The target was a resolvase/invertase-type recombinase catalytic domain-containing protein from Chitinophaga, possibly represented here by a single domain.

Target sequence: MKKADIYLRGQSDSQFAIQKALVEEYCVKHNITIRKILYDSGAGKSDSSFWNDYIIGIRLTPGAIDLLIFTEWSRISRDIGEMKKIKGILSGEKIIPLAINESILSVFFLKWTDFQFKICPN

Starting nanobody (VHH) sequence: QVQLVESGGGLVQAGGSLRLACIASGRTSSIYLMAWFRQAPGKEREFVAAINLSEGSTYYGESVKGRFTISRDNAKNTVYLQMNRLKPEDTAVYFCAASDENIIGNGNRFGYQFWGQGTQVTVSS

Backbone model:
């Protein structure tokens, strides 16, 4: 069974509730166990000390999670350089970052279109 | 159905110490974390400290690290905040909070579902 941490970012109760509901529904549907939940207020630039502490904990507990799940990549960071750094660190720990609103939906739509053409070739 | 009651607030001179306590009652078996937040007049509520009740791990806000210590009793329904070397800037209403989620102690209030009424701490210069 896959284990995941969940990352939520927002400035209001409704923003957190929407993201949390989507990720939790995905985890239930796909038999993913939630280990920890990260609540980021999204105020200003991200608190890099908070992310650094999280990353240290991940490095100290290899294999604790398989996935870091969030709704969109923009929730992780608004800074492209920070995003690339986080991606590299997660990859080194064999953790897959998963944006459930971006990668899953677009992949399914593409495969569905390809499948329809193969089954019904005019 | 979790109730939180704070105690131990009061007036103290700068450099002094206070110990706050928060007693949880009700359906406390579902609580993963207990935390302290504070709010000074005209300011946003600020994270102070949290403790994970099952793992024992502790988290501190930068402004209090090294001066404040969060701890729990053996029954895991009471948490304490030992506040040492108090400064006038520590003057605030201190709130106890609890979460039924296993959250990272990043100090985000949106991860806490249960809140106490608050206790006033005043540090005179």
């Amino acid at each position: 069974m896959k284990k995941a941490d969940i990352y939520l970012r927002g400035q209001s109760d409704s923003q957190f509730a929407i993201q949390k509901a989507l990720v939790e529904e995905y985890c239930v549907k796909h038999n993913i166990t939630i280990r920890k939940i990260l609540y980021d207020s999204g105020a200003g630039k991200s608190d890099s000390s908070f992310w650094n502490d999280y990353i240290i904990g991940i490095r100290l507990t290899p294999g604790a999670i398989d996935l870091l799940i969030f709704t969109e990549w923009s929730r992780i960071s608004r800074d492209i350089g920070e995003m690339k750094k986080i991606k590299g660190i997660l990859s080194g720990e064999k953790i897959i970052p998963l944006a459930i609103n971006e990668s899953i939906l677009s992949v399914f739509f593409l495969k569905w279109t390809d499948f329809q053409f193969k089954i019904c070739p005019n | 159905q979790v109730q939180l009651v704070e105690s131990g607030g009061g007036l103290v001179q700068a450099g002094g110490s206070l110990r706050l306590a928060c007693i949880a009652s009700g359906r406390t078996s579902s609580i993963y974390l207990m935390a302290w937040f504070r709010q000074a007049p005209g300011k946003e509520r600020e994270f102070v400290a949290a403790i994970n009740l099952s793992e024992g791990s502790t988290y501190y806000g930068e402004s209090v690290k090294g001066r404040f210590t969060i701890s729990r009793d053996n029954a895991k329904n009471t948490v304490y905040l030992q506040m040492n070397r108090l400064k006038p800037e520590d003057t605030a209403v201190y709130f106890c909070a609890a979460s039924d989620e296993n959250i990272i102690g990043n100090g985000n209030r949106f991860g806490y579902q249960f809140w106490g009424q608050g206790t006033q701490v005043t540090v005179s210069s």

The site on the target comprised a strand from Lys36 to Asp40, the helical residues Asp13, Phe16, Lys20, Glu24, Phe50, Asp53 and Tyr54, and the loop residues Gln11, Ser12, Arg35 and Ser41. The starting nanobody met it mainly through CDR3. Residues are numbered sequentially along each chain, without an antibody scheme. All structures and outcomes were computed, and none was tested by experiment.

In the first trial, Asn108Trp reduced predicted binding. The binder's Asn108 had rested against target Phe16 and Tyr39, whereas the variant could not be placed reliably. The indole may have been too bulky for that space, and the starting design was kept.

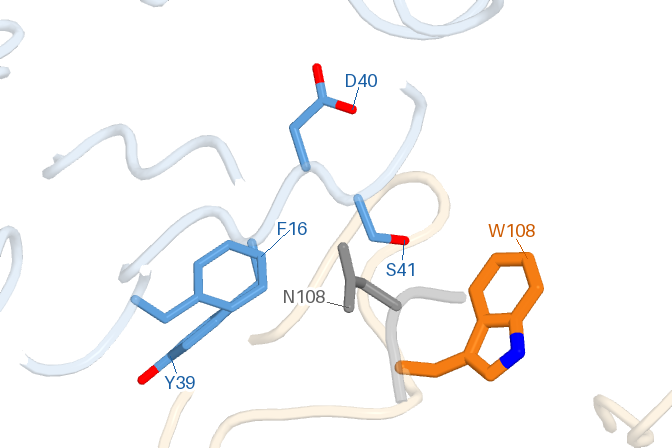
Asn108Trp near target Phe16, Tyr39, Asp40 and Ser41, with the old side chain gray, the new one orange and target residues blue. Throughout, dashed lines are the polar contacts of just the one model drawn; the text counts only contacts that most of the models share.

Glu55Asn/Asn102Leu/Phe110Leu ranked far worse than the starting design. In the binder, Glu55 had formed a salt bridge with target Lys36, Asn102 had lain against that lysine and bonded backbone to backbone with target Ile37, and Phe110 had covered target Asp13, Phe16 and Tyr39. With no dependable model, the losses of charge, amide and ring could not be weighed separately.

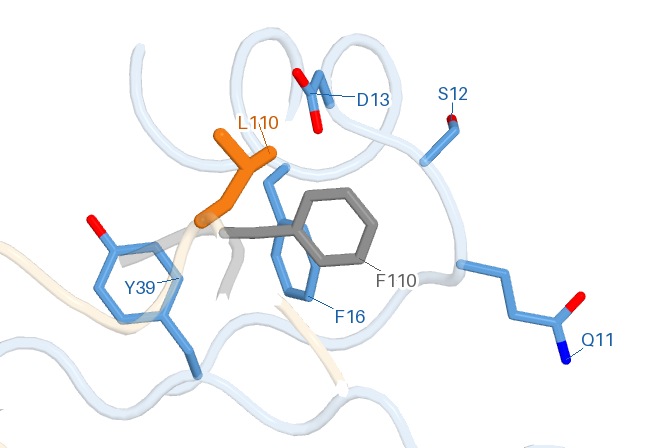
Phe110Leu beside target Asp13, Phe16 and Tyr39.

Predicted affinity fell sharply with Ile104Arg. The isoleucine had nestled against target Lys36, Leu38 and Tyr54, and the variant's position was uncertain. A positive charge was probably ill suited to this largely hydrophobic patch beside a lysine.

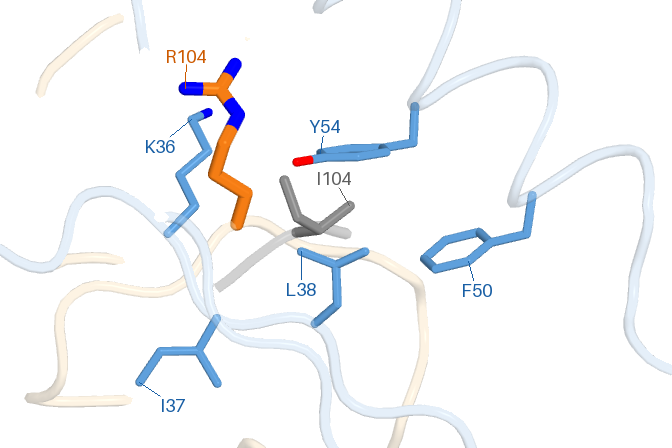
Ile104Arg laid onto the earlier pose, near target Lys36, Leu38, Phe50 and Tyr54.

Leu33Asn/Ile104Phe/Phe110Tyr improved predicted binding and became the best design so far. Phe104 kept the backbone hydrogen bond to target Ile37 and the contacts with Leu38 and Tyr54, leaving Lys36 but reaching Phe50 and Asp53. Tyr110 touched the same residues as its predecessor, binder position 33 made no steady contact before or after, and binder Asn106 lost its bond to the backbone of target Tyr39. Fuller aromatic packing at 104 was a plausible cause, although that change was not isolated.

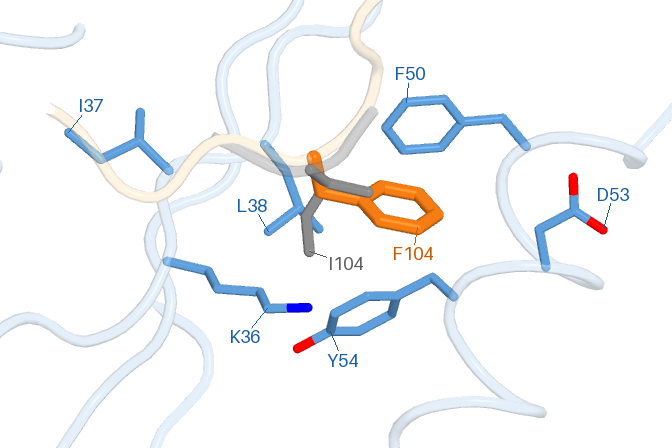
Ile104Phe among target Leu38, Phe50, Asp53 and Tyr54.

The reversion Tyr110Phe left predicted binding essentially unchanged. The ring still lay on target Asp13, Phe16 and Tyr39 and now also met Ala17. The hydroxyl therefore seemed to add little in this background, although Tyr110 was retained.

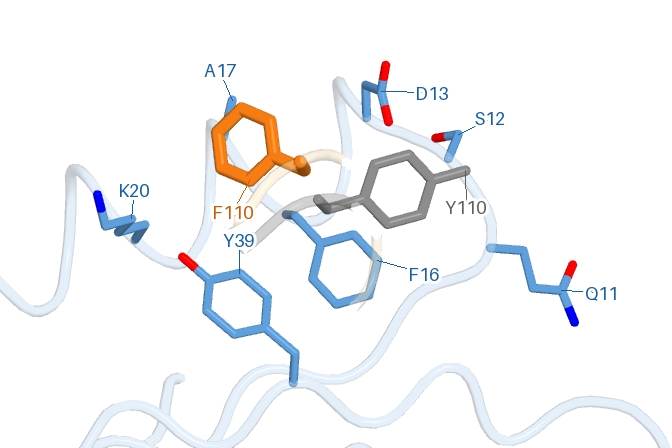
Tyr110Phe next to target Asp13, Phe16, Ala17 and Tyr39.

Phe104Met/Asn108Asp/Tyr110Leu also ranked about level with the best design so far and was not adopted. The flexible Met104 preserved the phenylalanine's contacts, adding target Lys36 and a backbone hydrogen bond to target Tyr39. Asp108 stayed on target Phe16 and Tyr39 but pressed against the like-charged Asp13. Leu110 only grazed target Asp13, Ala17 and Lys20, and binder Glu101 lost its hydrogen bond to target Tyr39. Gains and losses may have cancelled.

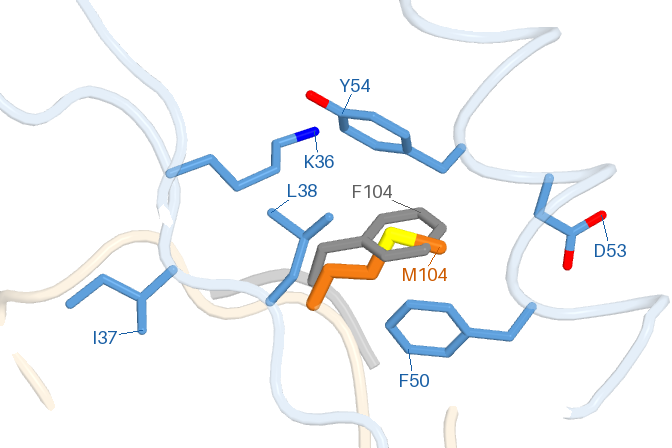
Phe104Met among target Lys36, Leu38, Phe50, Asp53 and Tyr54.

Ile103Val/Phe104Tyr/Gly111Arg was far inferior by the score and gave no trustworthy complex. Binder Ile103 had leaned on target Tyr39, which binder Gly111 just brushed. Shortening the first side chain, introducing a long charged one at 111, or placing a hydroxyl in the hydrophobic patch at 104 could each have been responsible.

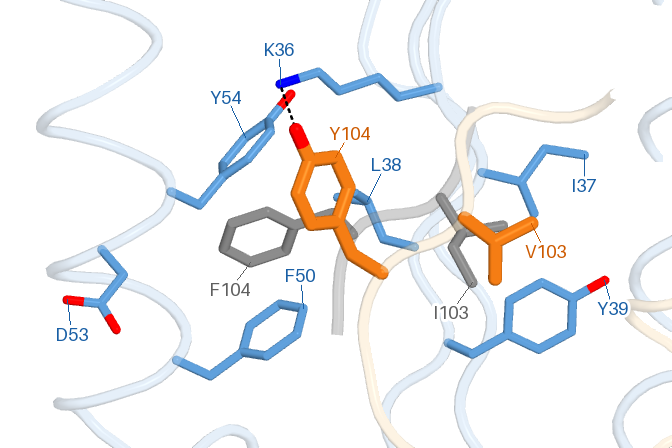
Phe104Tyr and Ile103Val near target Leu38, Tyr39, Phe50 and Tyr54.

With Glu55Asp/Ile103Pro/Tyr110Ser, predicted binding was greatly reduced, and the binding mode was unresolved. Binder Glu55 by then had only marginal contact with target Lys36, so the other changes seemed likelier causes. Proline would constrain the CDR3 backbone beside the target strand, and serine could not cover target Phe16 and Tyr39 as a ring had.

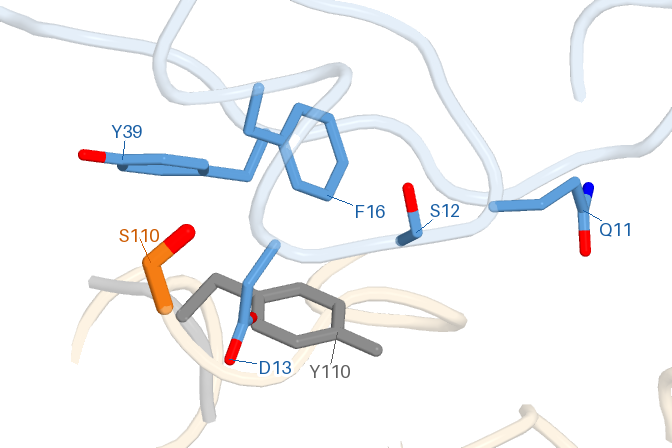
Tyr110Ser beside target Asp13, Phe16 and Tyr39.

Gly105Val raised predicted affinity and was carried forward. The glycine had skimmed target Phe50, yet the valine made no lasting contact. Instead, binder Asn102 gained a hydrogen bond to the backbone of target Arg35 and now hydrogen-bonded to Lys36 in place of packing on it. Binder Asn106 and Asn108 both bonded to the backbone of target Tyr39, with Asn108 giving up its packing on Phe16 and Tyr39. Valine may have acted indirectly, restricting a flexible loop to a shape that favored these bonds.

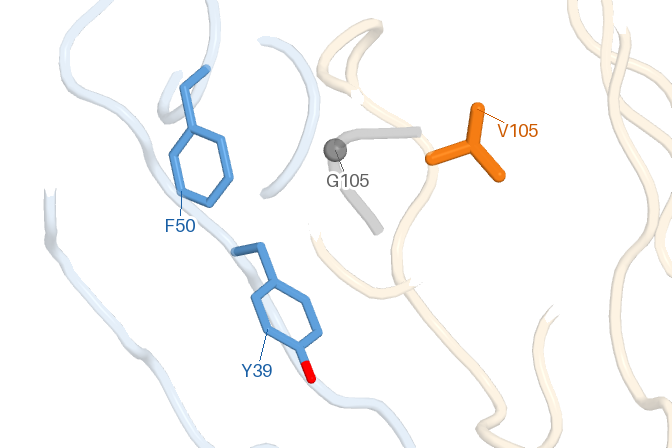
Gly105Val with target Tyr39 and Phe50.

Asn102Gly/Ile103Met/Gly111Thr ranked far below this new best design so far, without a credible pose. Glycine removed the amide from a residue that had bonded to target Arg35 and Lys36, and may have loosened the backbone pairing with Ile37. The other changes both bordered target Tyr39, so the cause remained ambiguous.

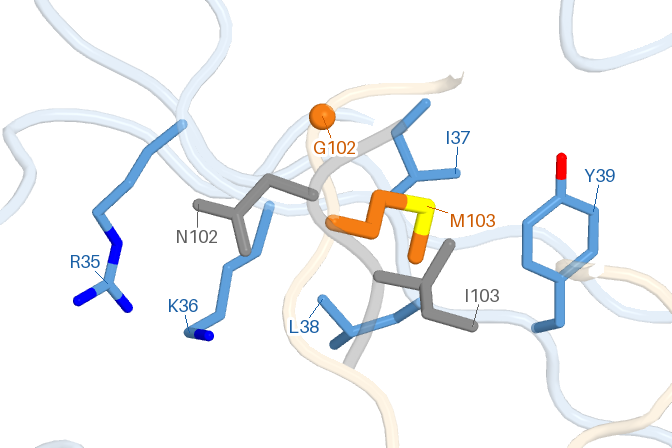
Ile103Met and Asn102Gly laid onto the earlier pose, along target Arg35 to Tyr39.

Glu101Tyr caused a steep fall in predicted affinity. The glutamate had formed a salt bridge with target Lys20, touched Ile37 and hydrogen-bonded to Tyr39, despite lying near the like-charged Glu24. No reliable structure emerged for the variant, but a bulky neutral ring could not have preserved the salt bridge, which probably outweighed that repulsion.

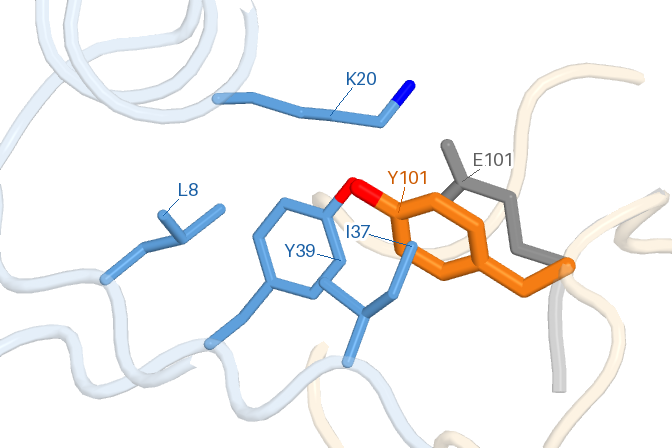
Glu101Tyr laid onto the earlier pose, near target Lys20, Ile37 and Tyr39.

For Asn106Phe/Tyr110Leu/Gly111Leu, the ranking was much worse and the placement doubtful. Binder Asn106 had touched target Phe50 and bonded to the Tyr39 backbone. Binder Tyr110 now bonded to the backbone of target Gln11 and spread over Ser12, Asp13, Phe16, Tyr39 and Ser41. Both replacements lacked polar side chains, and Leu111 added bulk near target Tyr39. Since Leu110 had been tolerated in an earlier combination, it could not simply be blamed.

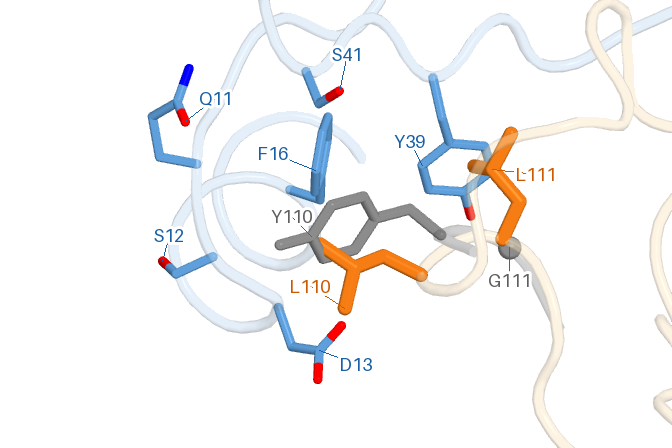
Tyr110Leu and Gly111Leu laid onto the earlier pose, near target Gln11, Phe16, Tyr39 and Ser41.

Predicted binding dropped heavily with Asn102Tyr/Phe104Tyr/Tyr110Phe, for which no convincing arrangement was found. The changes put a large ring where the binder's amide had met target Arg35 and Lys36, added a hydroxyl near target Leu38 and Phe50, and removed one near target Gln11. Tyr104 had again appeared in a poorly ranked design, but never alone.

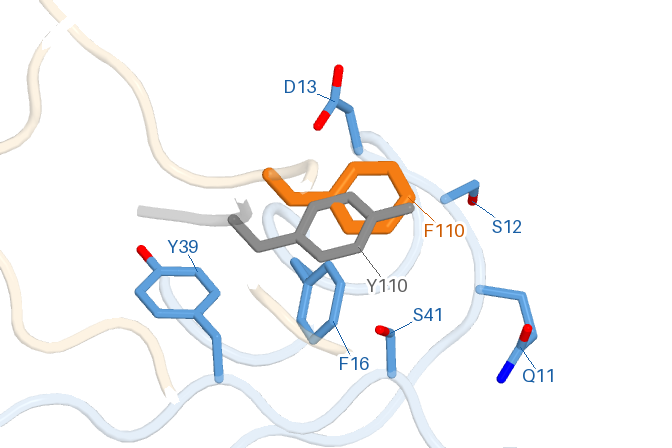
Tyr110Phe beside target Gln11, Asp13, Phe16 and Tyr39.

Glu101Asp/Gly107Arg/Tyr110Phe was markedly inferior by the score and likewise lacked a reliable model. Aspartate kept the charge but may have been too short to reach target Lys20 and Tyr39. Binder Gly107 had made no steady contact, although arginine could have altered the loop's shape. Tyr110Phe had been neutral earlier, but that was before the bond to target Gln11 appeared.

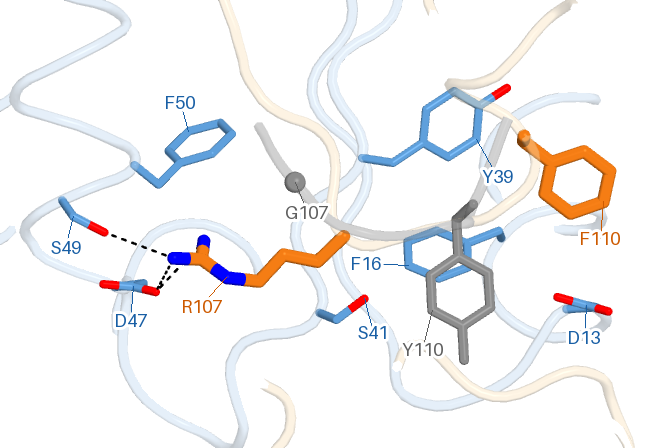
Tyr110Phe and Gly107Arg near target Asp13, Phe16, Tyr39 and Phe50.

Ile103Thr ranked far worse than the best design so far. Threonine still packed against target Tyr39, as isoleucine had, and binder Asn108 regained contact with that residue. Binder Tyr110 lost target Ser41, while binder Glu101 was no longer close to target Glu24. These small shifts did not explain so large a decline, although a smaller, more polar side chain may have covered the target's ring less well.

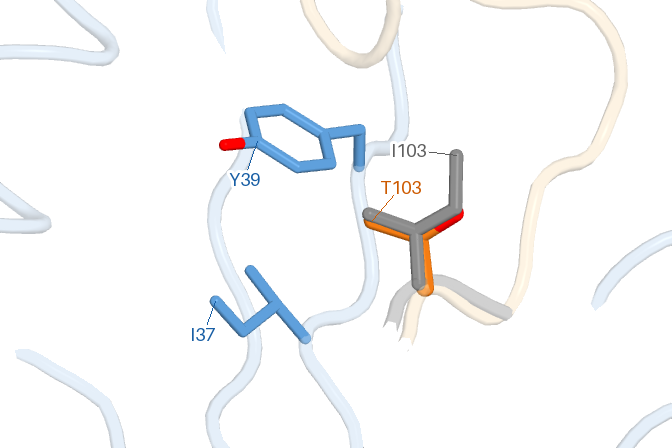
Ile103Thr beside target Ile37 and Tyr39.

The best design overall carried Leu33Asn/Ile104Phe/Gly105Val/Phe110Tyr. It ranked far better than the start, and its predicted interface was of moderate confidence.

Final sequence: QVQLVESGGGLVQAGGSLRLACIASGRTSSIYNMAWFRQAPGKEREFVAAINLSEGSTYYGESVKGRFTISRDNAKNTVYLQMNRLKPEDTAVYFCAASDENIFVNGNRYGYQFWGQGTQVTVSS

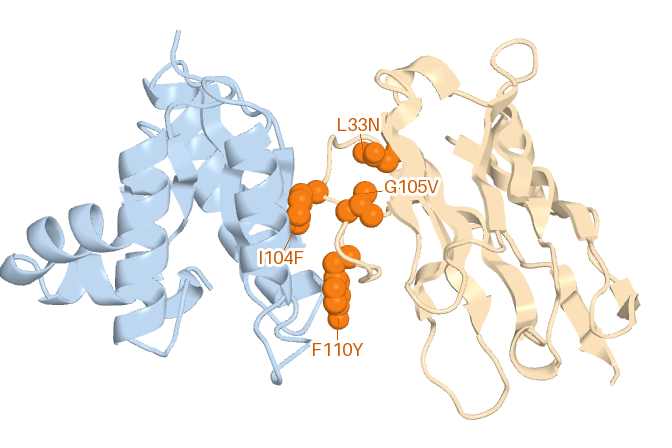
The whole final complex, with the target pale blue, the binder pale orange and side chains differing from the start as orange spheres.

Taken together, the predictions favored a CDR3 running along the target strand, with the backbones of binder positions 102 and 104 bonded to target Ile37. They favored glutamate at 101 opposite target Lys20, isoleucine at 103 on target Tyr39, and a large hydrophobic residue at 104 against target Leu38, Phe50 and Tyr54, where phenylalanine was kept and methionine was tolerated in combination. Valine at 105 was preferred to glycine, apparently for loop shape. Asparagines at 102, 106 and 108 supplied hydrogen bonds to the target backbone, Arg109 paired with target Asp13, and an aromatic ring at 110 covered target Phe16 and Tyr39, although not all of these were tested individually. The clearest things to avoid, each disfavored as a single change, were tyrosine at 101, threonine at 103, arginine at 104 and tryptophan at 108.